Researcher: The target is a DUF1857 family protein from Actinomycetes, possibly just one domain of it: MIFSEFALPANPPGAVPLDRAQIWKGLEQKARDAVPYVAAITECRVIDEISDSVFDREVLLHGQRYVERVWLGEPDRVVFTRTDGPVLGTITNEVLESDGELTLRFGFALVIRPGDDLPVTEEELSVQMTAAYQAAVESTLAAVRAQVVEPAR

The starting design is a 64-residue minibinder: QTPLEMLKKAEPQLPEQMAYMQEEIRNDKGLSPEQKKRVNQEINADFAEMQAILREEMRKLESQ

This is the structural model for those sequences.
């Protein structure tokens, strides 16, 4: 089992304020095309539209292809399920709120099918995904904030 | 955080997440009843496999 979560406050002191709707818009855009948001993802495309809020996407993450089903839970969370290949599990992008403070949290809980071989070890996969998803919270907030500052671009 | 502690933290999140996704499907007006049934069957199958793998990993660690 590979499990991690990482969270940052959306609005640290001195930052241009973001509201829930602005953060959600960024999460939906990232769900449909993660390349601008996640450096470790170099290809991302929607491959099957099931409904407005449920679709399948293909990503190239650290050179490995994954097919993920995406579940848009506006305005609270995006869920990704890996349903194909040797790795199963869930990935979440969540907007949390406590005492009027917004937090962006990414997490994953992944399992490897028994008897399957990976091009990397489970430990290598865990390190790669943990580092990528910690960086992705930071880069997602930065990208959303940049859109608020310069929306005409 | 030990491997077993991570698995114990993850275990209750799977049924919570499954319930969230099934509620989203129930309320999805763009899906036909047949599509909802098919997608729910896929959710049930995927989570059953994930839970079986997780429980077996926990069992092995607890026997250590």

How does it sit?

Modeller: All structures and outcomes here are computed predictions, untested by experiment. Two binder helices lie across the target's strands. The binder's Met21, Ile25, Val39 and Ile43 gather around target Trp71, while the connecting loop meets target Ile50 and Ser51. The far ends of the helices reach target Met1 and Phe3, and binder glutamates pair with target Arg69, Arg77 and Arg113.

Researcher: The first trial combines E16Y, Y20V, I43V and E57F. Glu16 pairs with target Arg77, Tyr20 touches target Gly73, Arg77 and Val79, Ile43 meets target Trp71, and Glu57 hydrogen-bonds to the backbone of target Met1. Would these mutations help or hurt?

Modeller: Hurt, badly, in the prediction. The binder cannot be placed reliably, so there are no new contacts to interpret and no single mutation to blame. The starting design remains the baseline.

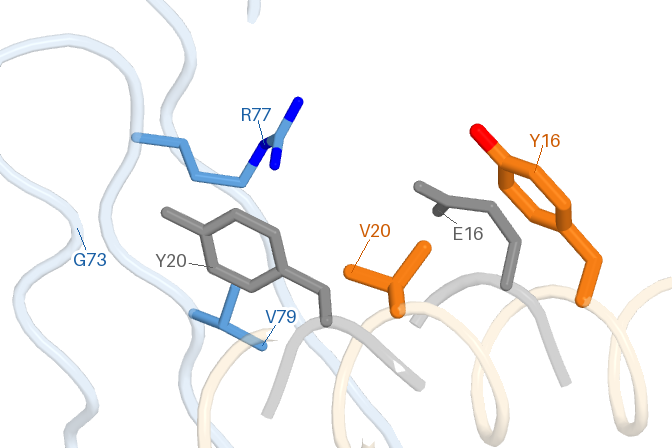
Y20V and E16Y beside target Gly73, Arg77 and Val79, with old side chains gray, new ones orange and target residues blue. In every panel, a dashed line is a polar contact in that particular model; the text follows the consensus of the predictions, so the two can differ.

Researcher: Tyr20's contact with target Gly73 includes a backbone hydrogen bond. How would you characterise Y20F alone?

Modeller: Greatly improved predicted binding, making this the baseline. Phe20 loses the hydrogen bond, keeps the packing and adds target Trp71. This patch probably suits a plain aromatic ring, as a hydroxyl can cost more to strip of water than its bond repays.

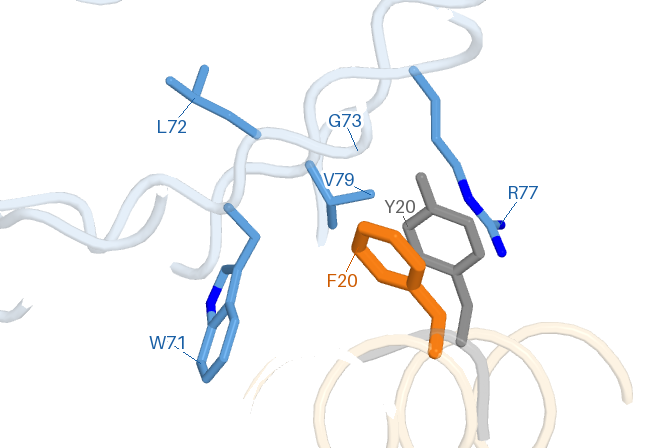
Y20F with target Trp71, Leu72, Gly73, Arg77 and Val79.

Researcher: In the binder's loop, Leu31 rests against target Ile50 and Ser51. Does binding go down after L31I?

Modeller: No, it is predicted to stay level. Ile31 touches the same pair, suggesting that either hydrophobic shape fits. The baseline keeps leucine.

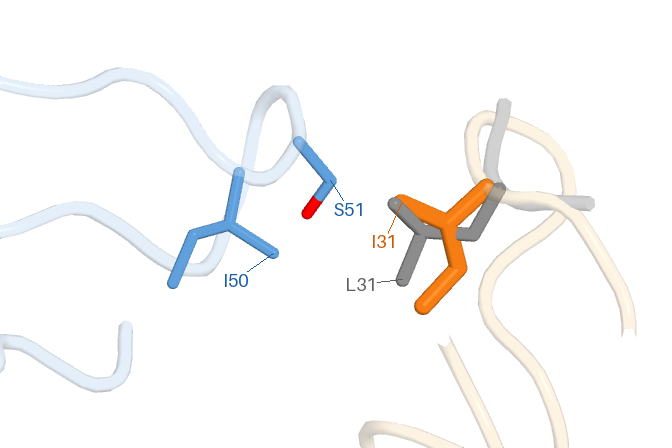
L31I beside target Ile50 and Ser51.

Researcher: Would K9A, E42D, L54A and K60R together help or hurt? Lys9 touches target Phe3, Glu42 pairs with target Arg69, Leu54 grazes target Val111, and Lys60 has no lasting contact.

Modeller: They are predicted to hurt greatly and are dropped. Ala9 and Asp42 keep those partners, Ala54 grazes target Met1, and Arg60 stays free. Elsewhere, Phe20 loses target Trp71 and Glu57 stops packing against target Met1, though binder Leu14 and Gln17 gain contacts. The loss cannot be assigned to one mutation.

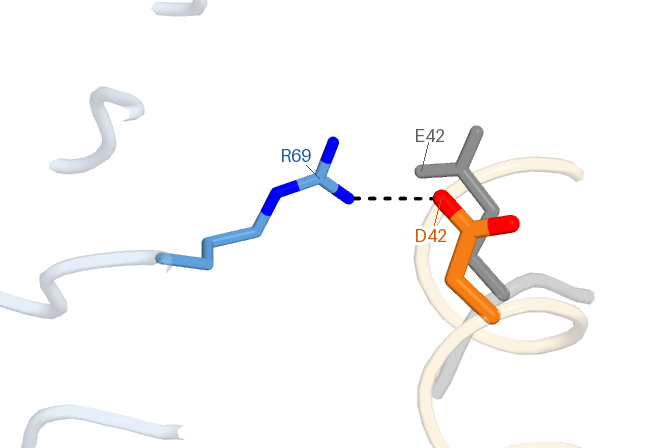
E42D beside target Arg69.

Researcher: Asp46, in the binder's second helix, lies against target Thr83. Characterise the outcome of D46Q.

Modeller: Impaired predicted binding, so Asp46 stays. Gln46 hydrogen-bonds to the backbone of target Arg82, and the binder gains packing at target Thr90 and Leu88. Those contacts don't explain the decline; an added hydrogen bond is no guarantee of improvement.

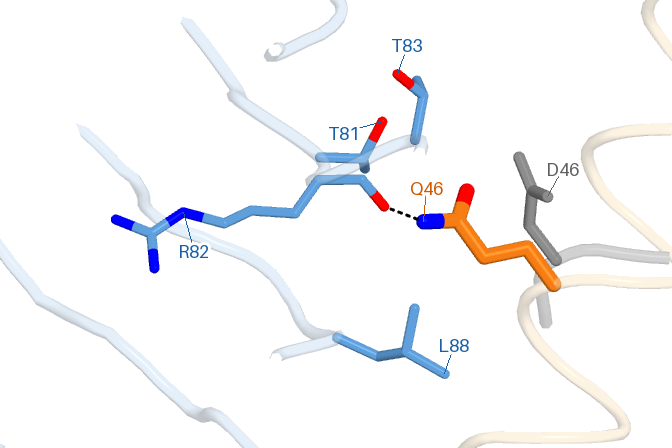
D46Q with target Thr81, Arg82, Thr83 and Leu88.

Researcher: Does binding fall with L7I, Q13H, Q17F and E49K? Leu7 touches target Met1, Gln13 meets target Phe3, Gln17 hydrogen-bonds to target Arg77 and touches Val79, and Glu49 contacts target Leu88 and pairs with Arg113.

Modeller: Yes, predicted binding falls sharply, and the baseline stands. No dependable arrangement emerges. Lysine could repel target Arg113, and phenylalanine cannot make Gln17's side-chain hydrogen bond, but neither effect is isolated.

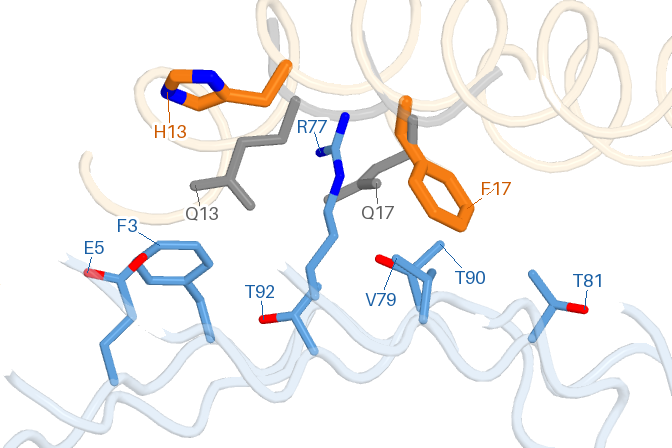
Q17F and Q13H, with the variant laid onto the earlier pose, near target Phe3, Arg77, Val79 and Thr90.

Researcher: Leu14, in the binder's first helix, has no consistent target contact. Would L14N help or hurt?

Modeller: Hurt, by a large predicted margin, so leucine stays. Asn14 also lacks a partner, but the binder shifts, losing contacts with target Met1, Phe3 and Thr83. Leucine may support the helical pair itself, a job that polar asparagine, a poor helix former, would do less well.

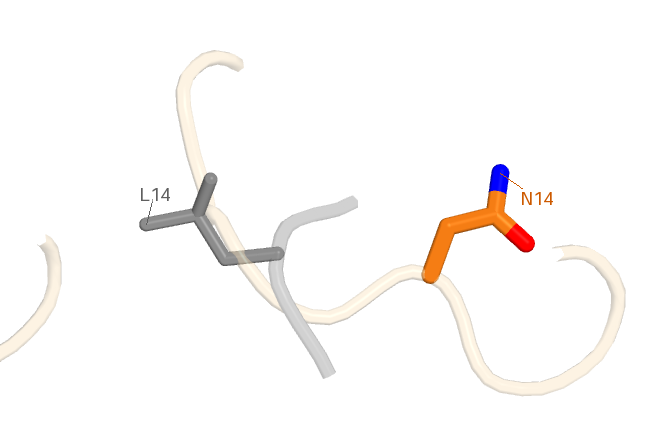
L14N, with the old binder laid onto the new pose and no target residue close enough to draw.

Researcher: Back to the loop, where Leu31 meets target Ile50 and Ser51. How would you characterise L31Q?

Modeller: Severely impaired binding in the prediction, and it is not kept. Gln31 touches only target Ile50, and packing changes further along the interface. Since isoleucine is tolerated, this position seems to need hydrophobic character more than an exact shape.

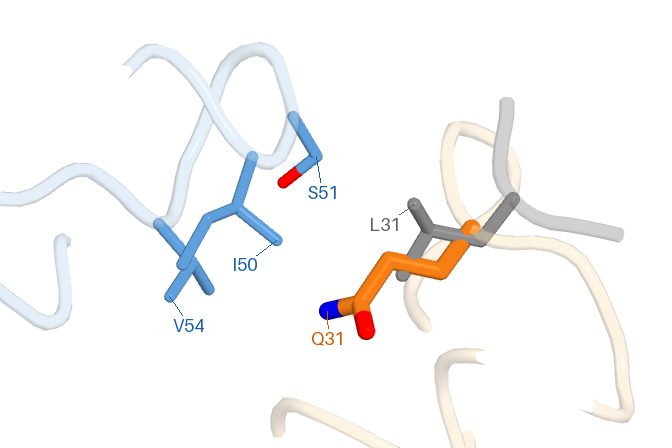
L31Q with target Ile50, Ser51 and Val54.

Researcher: Ile43, in the second helix, presses against target Trp71. Does I43L lower binding?

Modeller: No, computed binding holds level, and Ile43 stays. Leu43 still meets that tryptophan, while contacts elsewhere come and go. A similar aliphatic side chain apparently covers the ring about as well.

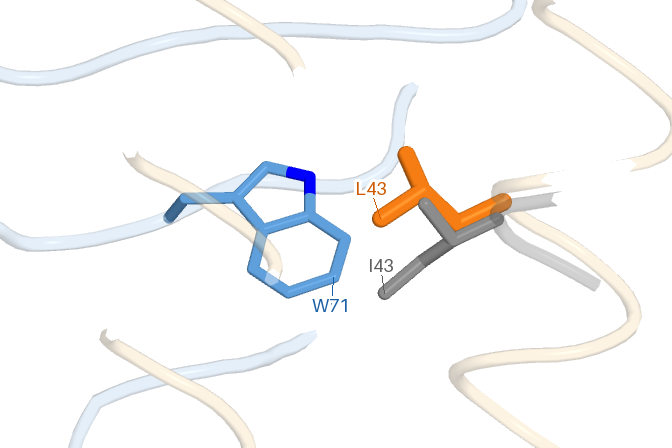
I43L beside target Trp71.

Researcher: Glu24, in the first helix, only brushes target Ser53, Trp71 and Leu72. Would E24M help or hurt?

Modeller: Help, according to the prediction, and it joins the baseline. Met24 settles against those same residues, although Phe20 loses target Trp71. A flexible nonpolar chain probably suits this largely hydrophobic patch better than a carboxylate.

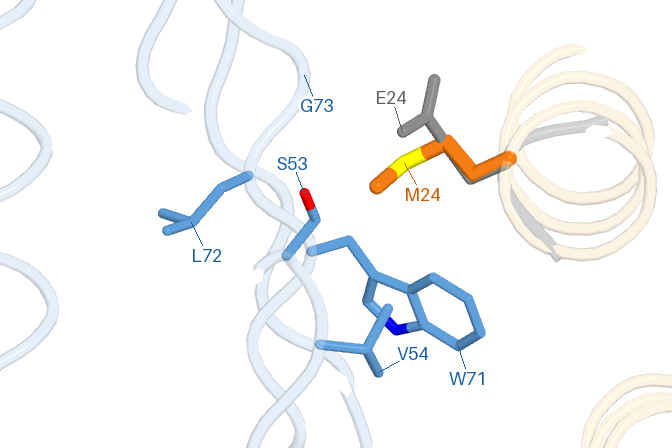
E24M with target Ser53, Trp71, Leu72 and Gly73.

Researcher: Characterise A10N, M21E, I25L and M50I together. Ala10 touches target Met1 and Phe3, Met21 covers target Trp71, Val79 and Thr81, Ile25 meets target Trp71, and Met50 lies on target Gly89.

Modeller: Improved predicted binding, and all four enter the baseline. Glu21 hydrogen-bonds to target Trp71 and Thr81 while still lying against the ring. Asn10 retains target Phe3, and Leu25 and Ile50 keep their partners. Binder Gln17 gains hydrogen bonds to target Thr81 and the Phe80 backbone. This polar network may explain the gain, but no mutation can be credited alone.

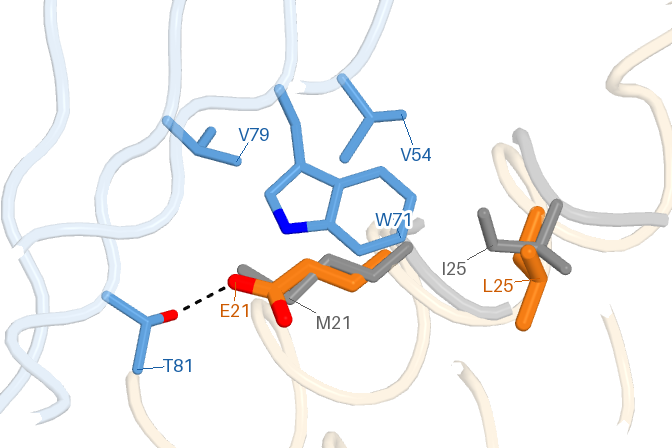
M21E and I25L with target Val54, Trp71, Val79 and Thr81.

Researcher: Leu54, in the second helix, now rests on target Met1. Does binding go down with L54A alone?

Modeller: No, it is expected to stay about the same, and the baseline keeps Leu54. Ala54 only skims target Met1 and Val111, while new packing elsewhere, at target Ala109 and Leu88, may compensate. Bulk here seems dispensable, at least in this baseline.

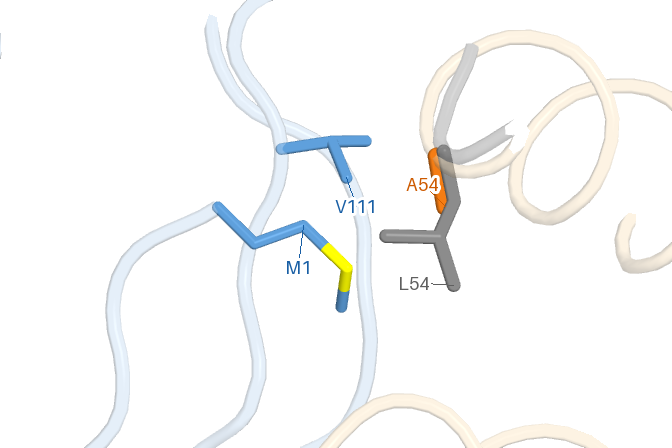
L54A beside target Met1 and Val111.

Researcher: Would F20Y, D28N, F47D and E49Q help or hurt? Phe20 covers target Arg77 and Val79, Asp28 hydrogen-bonds to target Ser51, Phe47 covers target Thr81 and Thr90, and Glu49 engages target Leu88 and Arg113.

Modeller: Hurt, heavily, as modelled, so none is kept. The binder moves, none of the new residues holds a target contact, and Gln17 loses its recent hydrogen bonds. Putting a charge in place of Phe47's ring is plausibly costly, and tyrosine already compares poorly at position 20, but the effects cannot be separated.

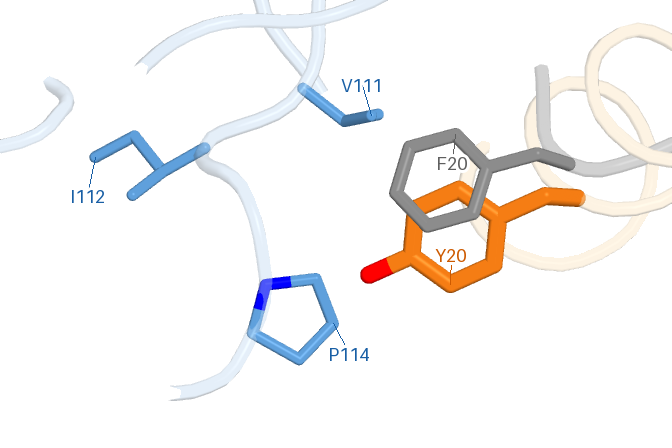
F20Y, with the old binder laid onto the new pose, near target Val111, Ile112 and Pro114.

Researcher: Glu16, in the first helix, has no stable target partner in this baseline. Characterise E16R.

Modeller: Essentially unchanged predicted binding, so Glu16 remains. Arg16 finds no partner either, which probably explains why reversing the charge matters so little.

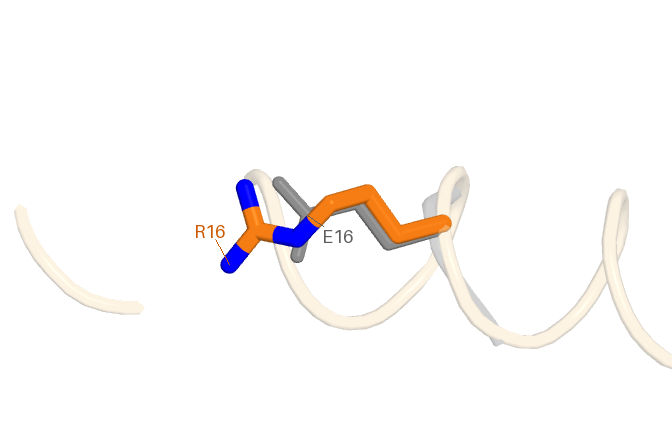
E16R, with no target residue near enough to draw.

Researcher: Leu7, early in that helix, now also lacks a lasting contact. Does L7V reduce binding?

Modeller: No, modelled binding stays level, and Leu7 is retained. Val7 touches target Met1, but this peripheral contact seems to add little.

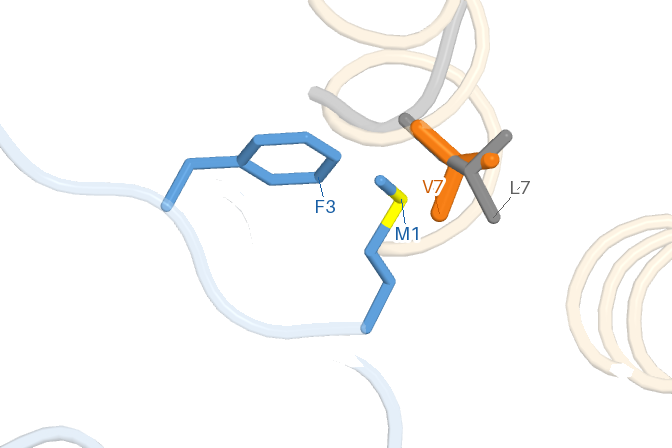
L7V beside target Met1 and Phe3.

Researcher: Glu23, in the same helix, makes no regular contact with the target. Would E23D help or hurt?

Modeller: Neither, really, in the prediction. Asp23 keeps the charge and is equally unengaged, so the shorter chain presumably matters little. The baseline keeps Glu23.

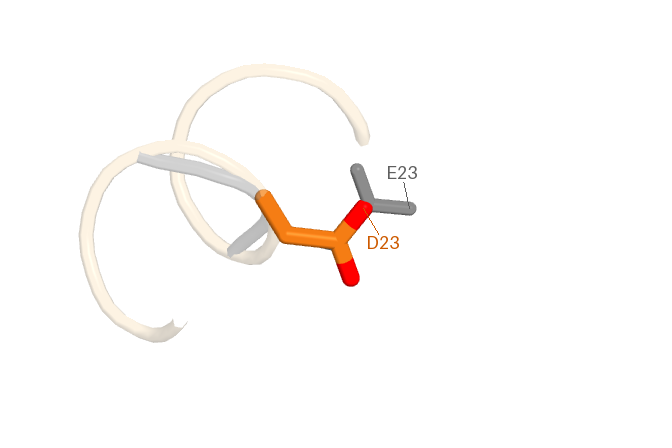
E23D, with no target residue within drawing range.

Researcher: Which design is best overall?

Modeller: The one carrying A10N, Y20F, M21E, E24M, I25L and M50I, which has a confidently modelled interface and far better predicted binding than the start: QTPLEMLKKNEPQLPEQMAFEQEMLRNDKGLSPEQKKRVNQEINADFAEIQAILREEMRKLESQ

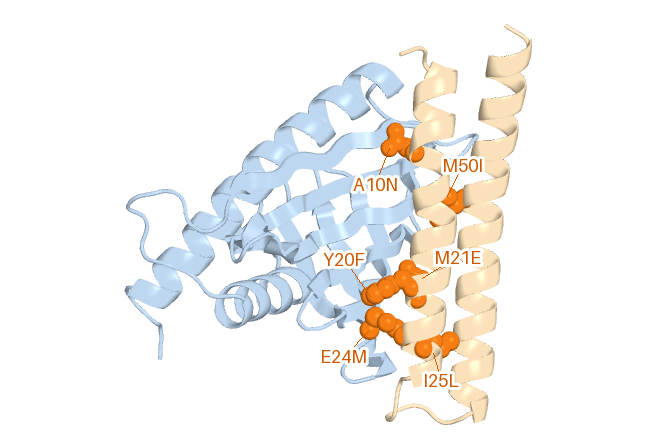
The final complex, with the target pale blue, the binder pale orange and side chains that differ from the start as orange spheres.

Researcher: What does this target want from a binder?

Modeller: The predictions favor hydrophobic cover around target Trp71 and Val79. Phenylalanine at binder position 20 and methionine at 24 have the clearest support, with aliphatic residues at 25, 39 and 43 surrounding the tryptophan. Beside them, the best design uses Gln17 and Glu21 for hydrogen bonds to target Trp71, Phe80 and Thr81, though that evidence comes from combined mutations.

They also favor leucine or isoleucine at binder position 31, leucine over asparagine at 14, and aspartate over glutamine at 46. Binder Asp28, Phe47 and the salt bridges from Glu42 and Glu49 to target Arg69 and Arg113 look worth keeping, although none is examined alone. Positions 7, 16, 23 and 54 tolerate the single mutations tried. The predictions argue against restoring the hydroxyl at 20, making 14 or 31 polar, and removing several established interactions at once.